User: The target is a DUF4180 domain-containing protein from an uncultured Porphyromonas species.
Target sequence: MKVQTHQVGGRLLAEILSDQVILGTVEDALDLIGNMSYQGFDGVMVYEHNVPPEFFVLRNRLAGEILQKFAQYALSLTLIGDFGPYASPSLRDFIRESNARGQIRFVSTLEEALR
Starting nanobody, numbered sequentially: QVQLVESGGGLVQAGGSLRLSCAASGNIERIPIMGWYRQTPGSQRELVATIPRRNFGNAGNTNYVDSVKGRFTISGDNAKNTVYLQMSSLKPEDTAVYYCNLLAKLPDEPRASEYWGQGTQVTVSS

Modelled complex:
Amino acid sequence: MKVQTHQVGGRLLAEILSDQVILGTVEDALDLIGNMSYQGFDGVMVYEHNVPPEFFVLRNRLAGEILQKFAQYALSLTLIGDFGPYASPSLRDFIRESNARGQIRFVSTLEEALR
Amino acid sequence: QVQLVESGGGLVQAGGSLRLSCAASGNIERIPIMGWYRQTPGSQRELVATIPRRNFGNAGNTNYVDSVKGRFTISGDNAKNTVYLQMSSLKPEDTAVYYCNLLAKLPDEPRASEYWGQGTQVTVSS
């Protein structure tokens, strides 16, 4: 798994460069959090294709469980992609609330992720 | 194979201070993050503070829940695999069981896992 390092102010952010699903389970999340924190990163940026489509179906609770681990271990997570195809009122509300809190963000471009 | 031993809890009057300690032992290959959580009866376990291994010995890049910012300080000692929580200006609302936690990878395991201590009671009287 290839990682591109970005330094933004006093924070070190990891951009995951993979065409694979990386966050498919809670165990995947724990492994990513452990590895990235051990390497000194403060946050991780993944692309929409790095999560399974089920991530955006909120009734299956996968997203909530994964995101809770990032919050518990205080490692920031940014998802980069086009979330319009998944549009539901509940997902839009979830994204808005998550972006307002700032630890877990949904953005459309890498440039936005780095702000 | 991993043991987390908390100490330093107890009864203290409001405005007082306590220092919690948590020592991790066992055959541990990596310790990327240690932290403190707390729980009151009938509630979910709440994050208090986390510290990445790279910040043991200083306060940079630590994370605190808002209700304890400015009052609690997390730190660690790499030589002892120990994390500390210095609690000051304690309030009755801080009364809880405090749990040490560890995200770590063991040599015999393919992936990182969570480990939890047994908890130490902190009671703040008014």

Expert: All structures and binding outcomes here are computed, not measured.

User: Tell me if P32L with L103A compromises binding.

Expert: Yes, predicted binding is severely compromised, so the starting design remains the template. There, binder Pro32 rests against target Gly34 and Tyr38, and binder Leu103 against target Leu30, Ile33, Gly34 and Tyr73. Alanine probably leaves that patch underfilled, but the candidate has no reliable placement.

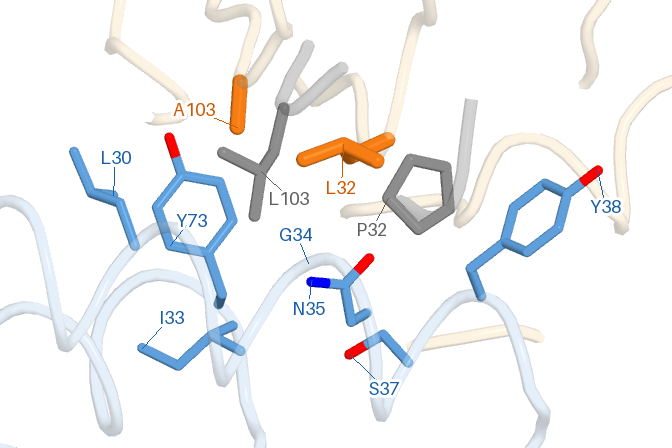
L103A and P32L near target Leu30, Gly34, Tyr38 and Tyr73, with old side chains gray, new ones orange and target residues blue. Dashes in these pictures mark polar contacts in a single prediction; the discussion ignores those that don't recur across predictions.

User: What's the binding verdict on I33V with A112D?

Expert: Unfavorable: much weaker predicted binding, with no dependable pose. Valine shortens binder Ile33, which touches target Ser37 and Tyr73. Binder Ala112 hydrogen-bonds through its backbone to target Asp31, which could repel an aspartate.

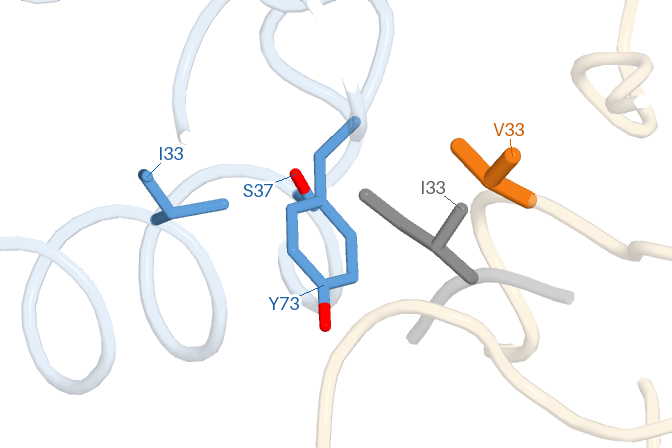
I33V beside target Ile33, Ser37 and Tyr73.

User: Would the R30I and R111E candidate bind weaker than the template, or stronger?

Expert: Much weaker, by prediction, and its placement is uncertain. Binder Arg30 hydrogen-bonds to target Asn35, which an isoleucine side chain cannot do. Binder Arg111 forms a salt bridge with target Asp28, beside Glu27 and Asp31, an acidic cluster likely to repel glutamate.

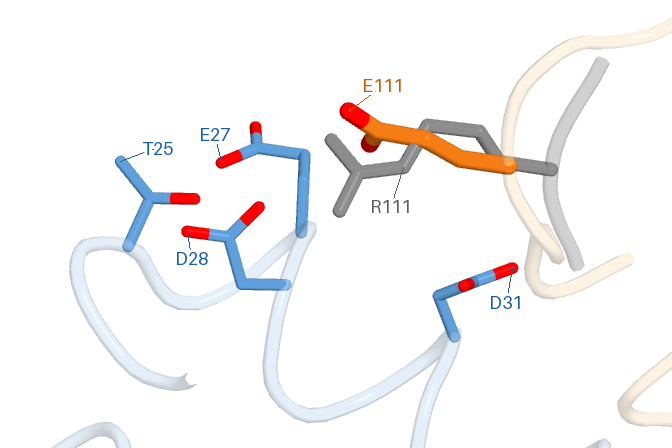
R111E beside target Glu27, Asp28 and Asp31.

User: Choose one label for I33L with E114M: beneficial, detrimental, or neutral.

Expert: Detrimental, heavily so in the model, with no convincing complex. Binder Glu114 pairs with target Lys69 and hydrogen-bonds to target Tyr73. Methionine lacks that charge, while leucine may fit differently against target Ser37 and Tyr73.

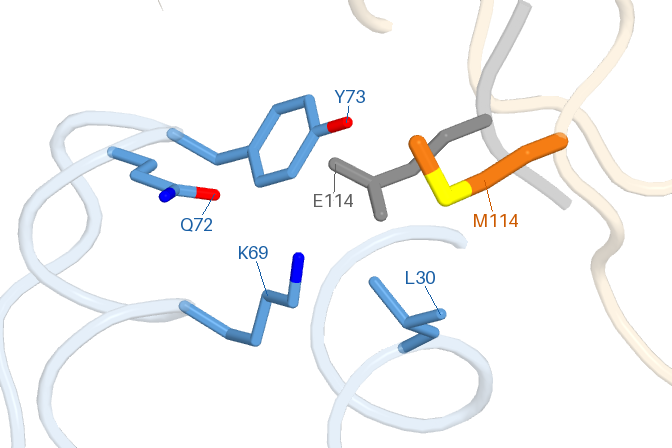
E114M beside target Leu30, Lys69 and Tyr73.

User: Tell me if R54K, L103A and A112E compromise binding.

Expert: Yes, predicted binding falls sharply, leaving no trustworthy pose. Binder Arg54 bonds to the target's Ser37 backbone and pairs with its Asp42. Lysine keeps the charge but offers fewer hydrogen bonds. The other changes shrink binder Leu103 and put an acid near target Asp31, so any could contribute.

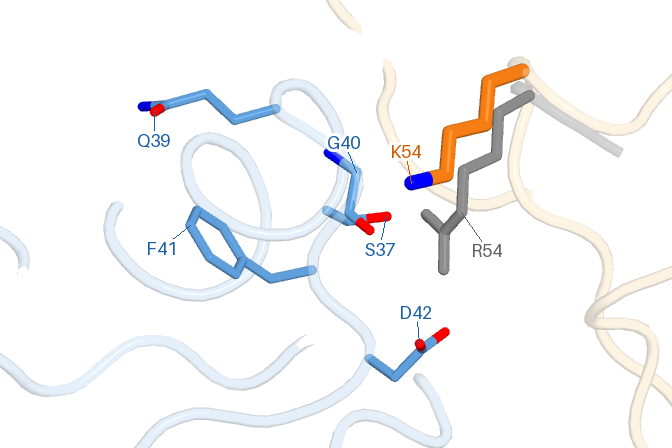
R54K, overlaid on the template's pose, near target Ser37, Gly40 and Asp42.

User: What's the verdict on R54H with A112K?

Expert: Unfavorable: weaker predicted binding. Binder His54 only grazes target Ser37, and the salt bridge to target Asp42 disappears. Binder Lys112 holds no lasting contact, losing alanine's backbone bond to target Asp31 despite its complementary charge.

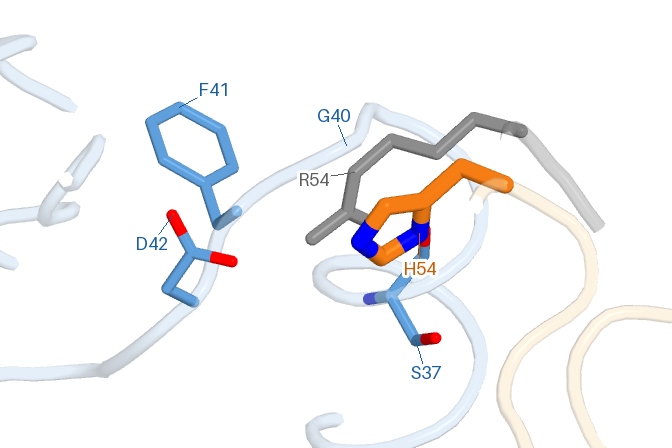
R54H near target Ser37, Gly40 and Asp42.

User: Would I33L with L103Y bind weaker or stronger?

Expert: Far weaker, the model suggests, with no settled placement. Both original binder residues touch target Tyr73. A bulky tyrosine may crowd that patch, though the reshaped side chain at binder position 33 could also be responsible.

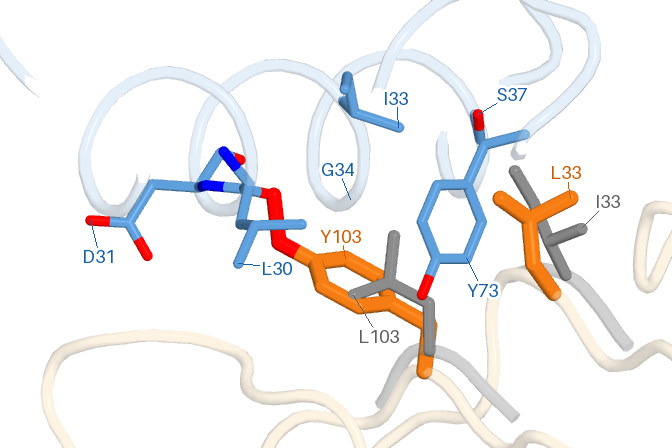
L103Y and I33L near target Leu30, Ile33, Ser37 and Tyr73.

User: Choose a label for I33V with R111P.

Expert: Detrimental: a large predicted loss, without a reliable pose. Proline cannot replace binder Arg111's salt bridge to target Asp28 and may bend the CDR3 loop. Valine offers less surface to target Tyr73.

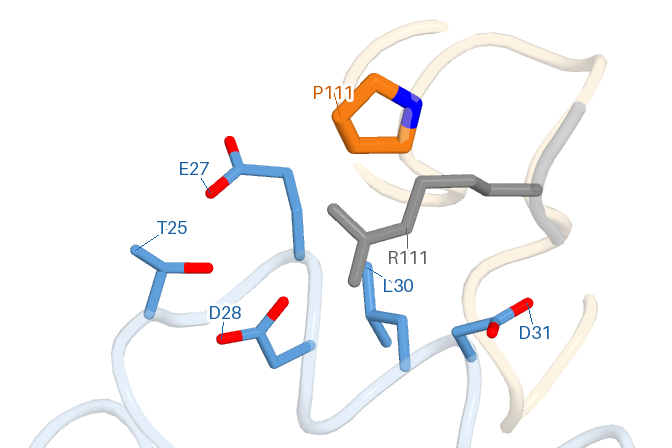
R111P, overlaid on the template's pose, near target Glu27, Asp28 and Asp31.

User: Tell me if P32R with R111W compromises binding.

Expert: Yes, modelled binding weakens. Binder Arg32 keeps proline's contact with target Gly34 but not Tyr38. Binder Trp111 leans on target Asp31, giving up the bonds to Glu27 and Asp28. New contacts from binder Arg53 and Arg54 to target Tyr38 apparently don't compensate.

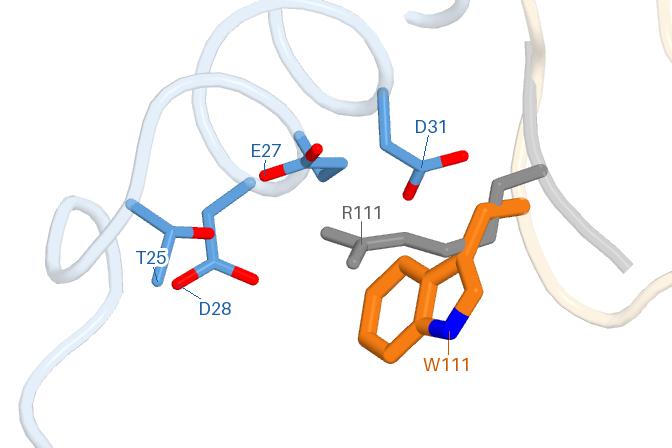
R111W beside target Glu27, Asp28 and Asp31.

User: What's the verdict on L103P with E114D?

Expert: Unfavorable: much weaker computed binding and no credible placement. Proline may distort the backbone where binder Leu103 covers target Leu30 and Tyr73. Aspartate keeps binder Glu114's charge but may fall short of target Lys69.

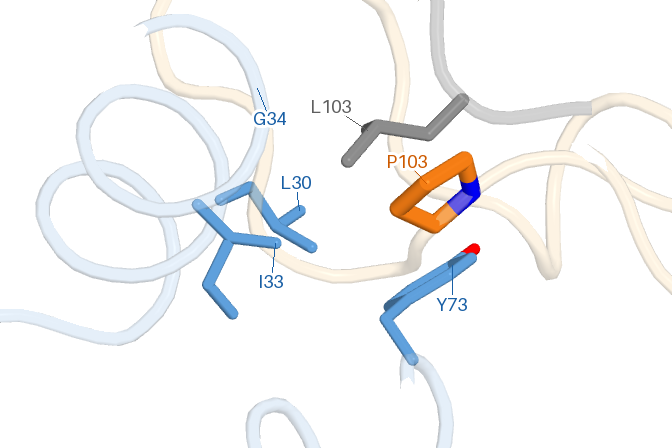
L103P, overlaid on the template's pose, near target Leu30, Ile33, Gly34 and Tyr73.

User: Would P32R, T50V and E114P together bind weaker or stronger?

Expert: Much weaker, by prediction, with the pose unresolved. Binder Thr50 only skims the target, so losing binder Glu114's bonds to target Lys69 and Tyr73 seems a likelier cause. Replacing binder Pro32 beside target Tyr38 may also matter.

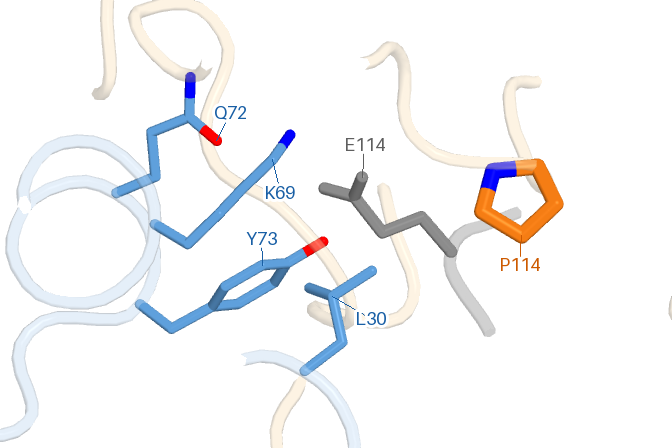
E114P, overlaid on the template's pose, near target Leu30, Lys69 and Tyr73.

User: Choose a label for T50E with R111K.

Expert: Neutral: predicted binding is about equal, so the template is still the starting design. Binder Lys111 preserves the salt bridge to target Asp28 but drops the bond to Glu27's backbone. Binder Glu50 now rests against target Tyr73, which threonine only brushes.

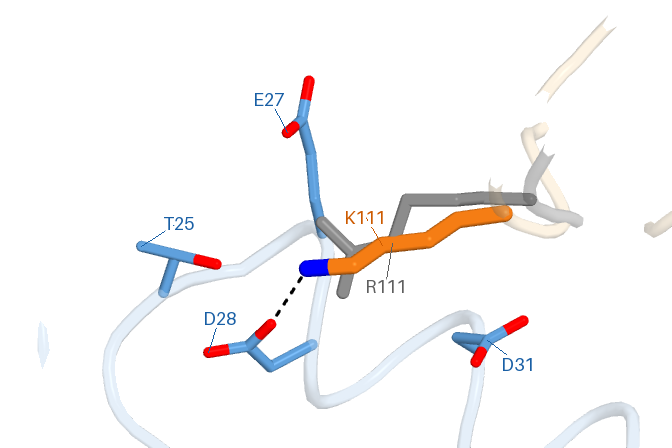
R111K beside target Glu27, Asp28 and Asp31.

User: Tell me if P32N, D108R and R111K compromise binding.

Expert: They don't; they strengthen predicted binding, and this candidate becomes the template. Binder Asn32 gives up contact with target Tyr38 but hydrogen-bonds to the target's Gly34 backbone, which proline cannot. Binder Lys111 still pairs with target Asp28. Binder position 108 makes no stable contact either way, though arginine may suit the acidic target surface. No single change can take the credit.

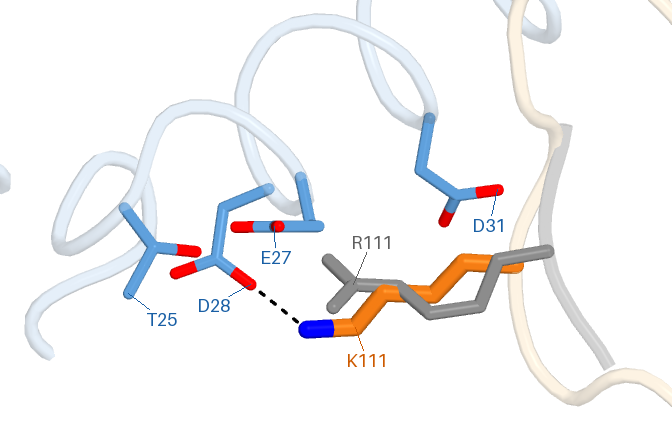
R111K near target Thr25, Glu27, Asp28 and Asp31.

User: What's the verdict on P107R with E109G?

Expert: Favorable: stronger predicted binding, so both join the template. Neither binder position consistently touches the target before or after, so contacts don't explain the gain. A more positive or more flexible CDR3 might.

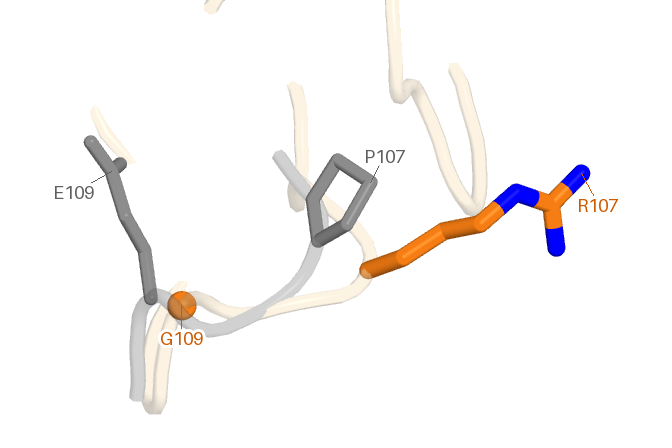
P107R and E109G, with no target residue close enough to draw.

User: Would I31V with R54Y bind weaker than this template, or stronger?

Expert: Weaker, the model suggests, so neither is kept. Binder Tyr54 still touches target Gly40 but loses arginine's bonds to target Asp42 and the Ser37 and Phe41 backbones. That seems the likelier cause, since binder position 31 only brushes target Tyr38 either way.

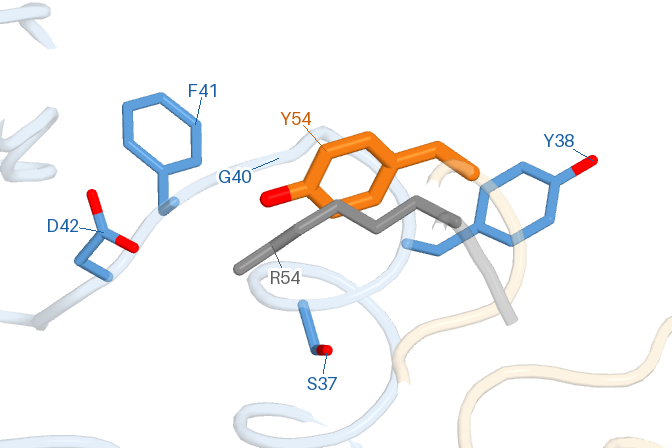
R54Y near target Ser37, Gly40, Phe41 and Asp42.

User: Choose a label for R30L, R54W and N101I.

Expert: Detrimental: predicted binding drops steeply, and the template stands. Binder Leu30 and Ile101 keep their packing but lose hydrogen bonds to target Asn35 and Tyr73, respectively. Binder Trp54 bonds to the target's Tyr38 backbone but forfeits the Asp42 salt bridge. Hydrophobic contact seems a poor substitute for these polar links.

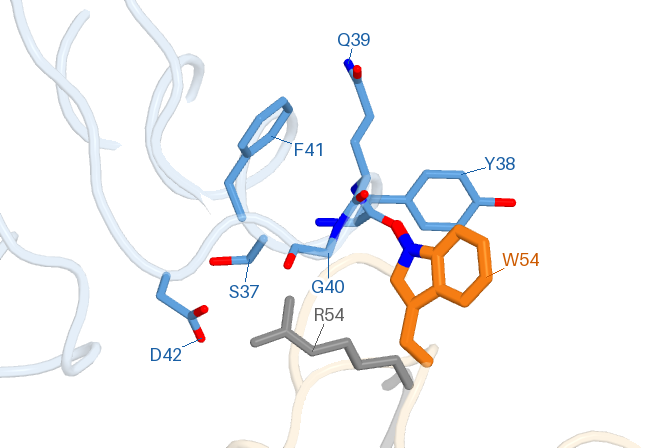
R54W near target Ser37, Tyr38, Gly40 and Asp42.

User: Tell me if I33F with G57D compromises binding.

Expert: It doesn't; predicted binding strengthens, and both changes are kept. Binder Phe33 retains contact with target Ser37 and Tyr73 and also reaches target Ile33, although binder Leu103 loses touch with target Gly34. The ring plausibly fills this patch better. Binder position 57 has no lasting contact before or after, but its contribution can't be excluded.

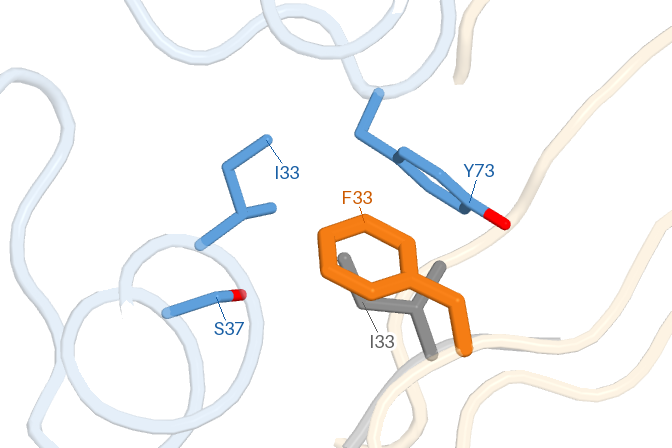
I33F beside target Ile33, Ser37 and Tyr73.

User: Which design is best overall?

Expert: The one carrying P32N, I33F, G57D, P107R, D108R, E109G and R111K. It has a confidently modelled interface and is predicted to bind far better than the start.
Its sequence: QVQLVESGGGLVQAGGSLRLSCAASGNIERINFMGWYRQTPGSQRELVATIPRRNFDNAGNTNYVDSVKGRFTISGDNAKNTVYLQMSSLKPEDTAVYYCNLLAKLRRGPKASEYWGQGTQVTVSS

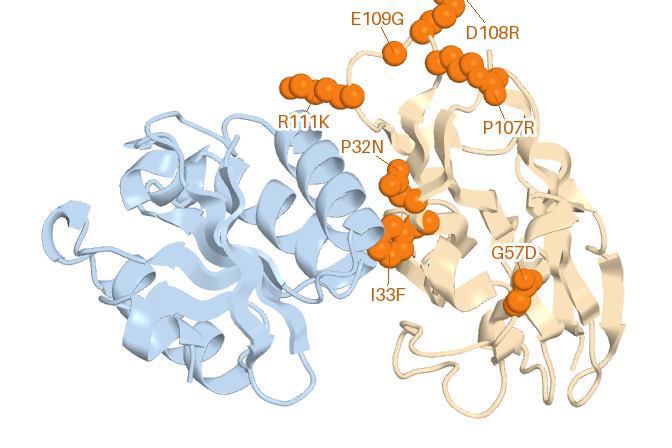
The final complex, with the target pale blue, the binder pale orange and changed side chains as orange spheres.

User: What does this target want from a binder?

Expert: The predictions favor a hydrophobic center, with binder Phe33 and Leu103 covering target Leu30, Ile33 and Tyr73. Around it they favor matched charges: binder Lys111 or Arg111 for target Asp28, and binder Glu114 for target Lys69. Arginine also looks preferable at binder position 54, although in the final design it keeps only its bond to the target's Ser37 backbone.

Hydrogen bonds complete the interface, from binder Arg30, Asn32, Asn101 and the Ala112 backbone to target Asn35, Gly34, Tyr73 and Asp31, respectively, and from binder Tyr37, Thr50 and Asn63 to target Gln72. A more positive CDR3 at positions 107 to 109 may help without direct contact.

The predictions disfavor acids at binder positions 111 and 112, replacing Leu103 or Glu114, and trading polar links for hydrophobic bulk. Because every candidate combines changes, each single-position preference remains an inference.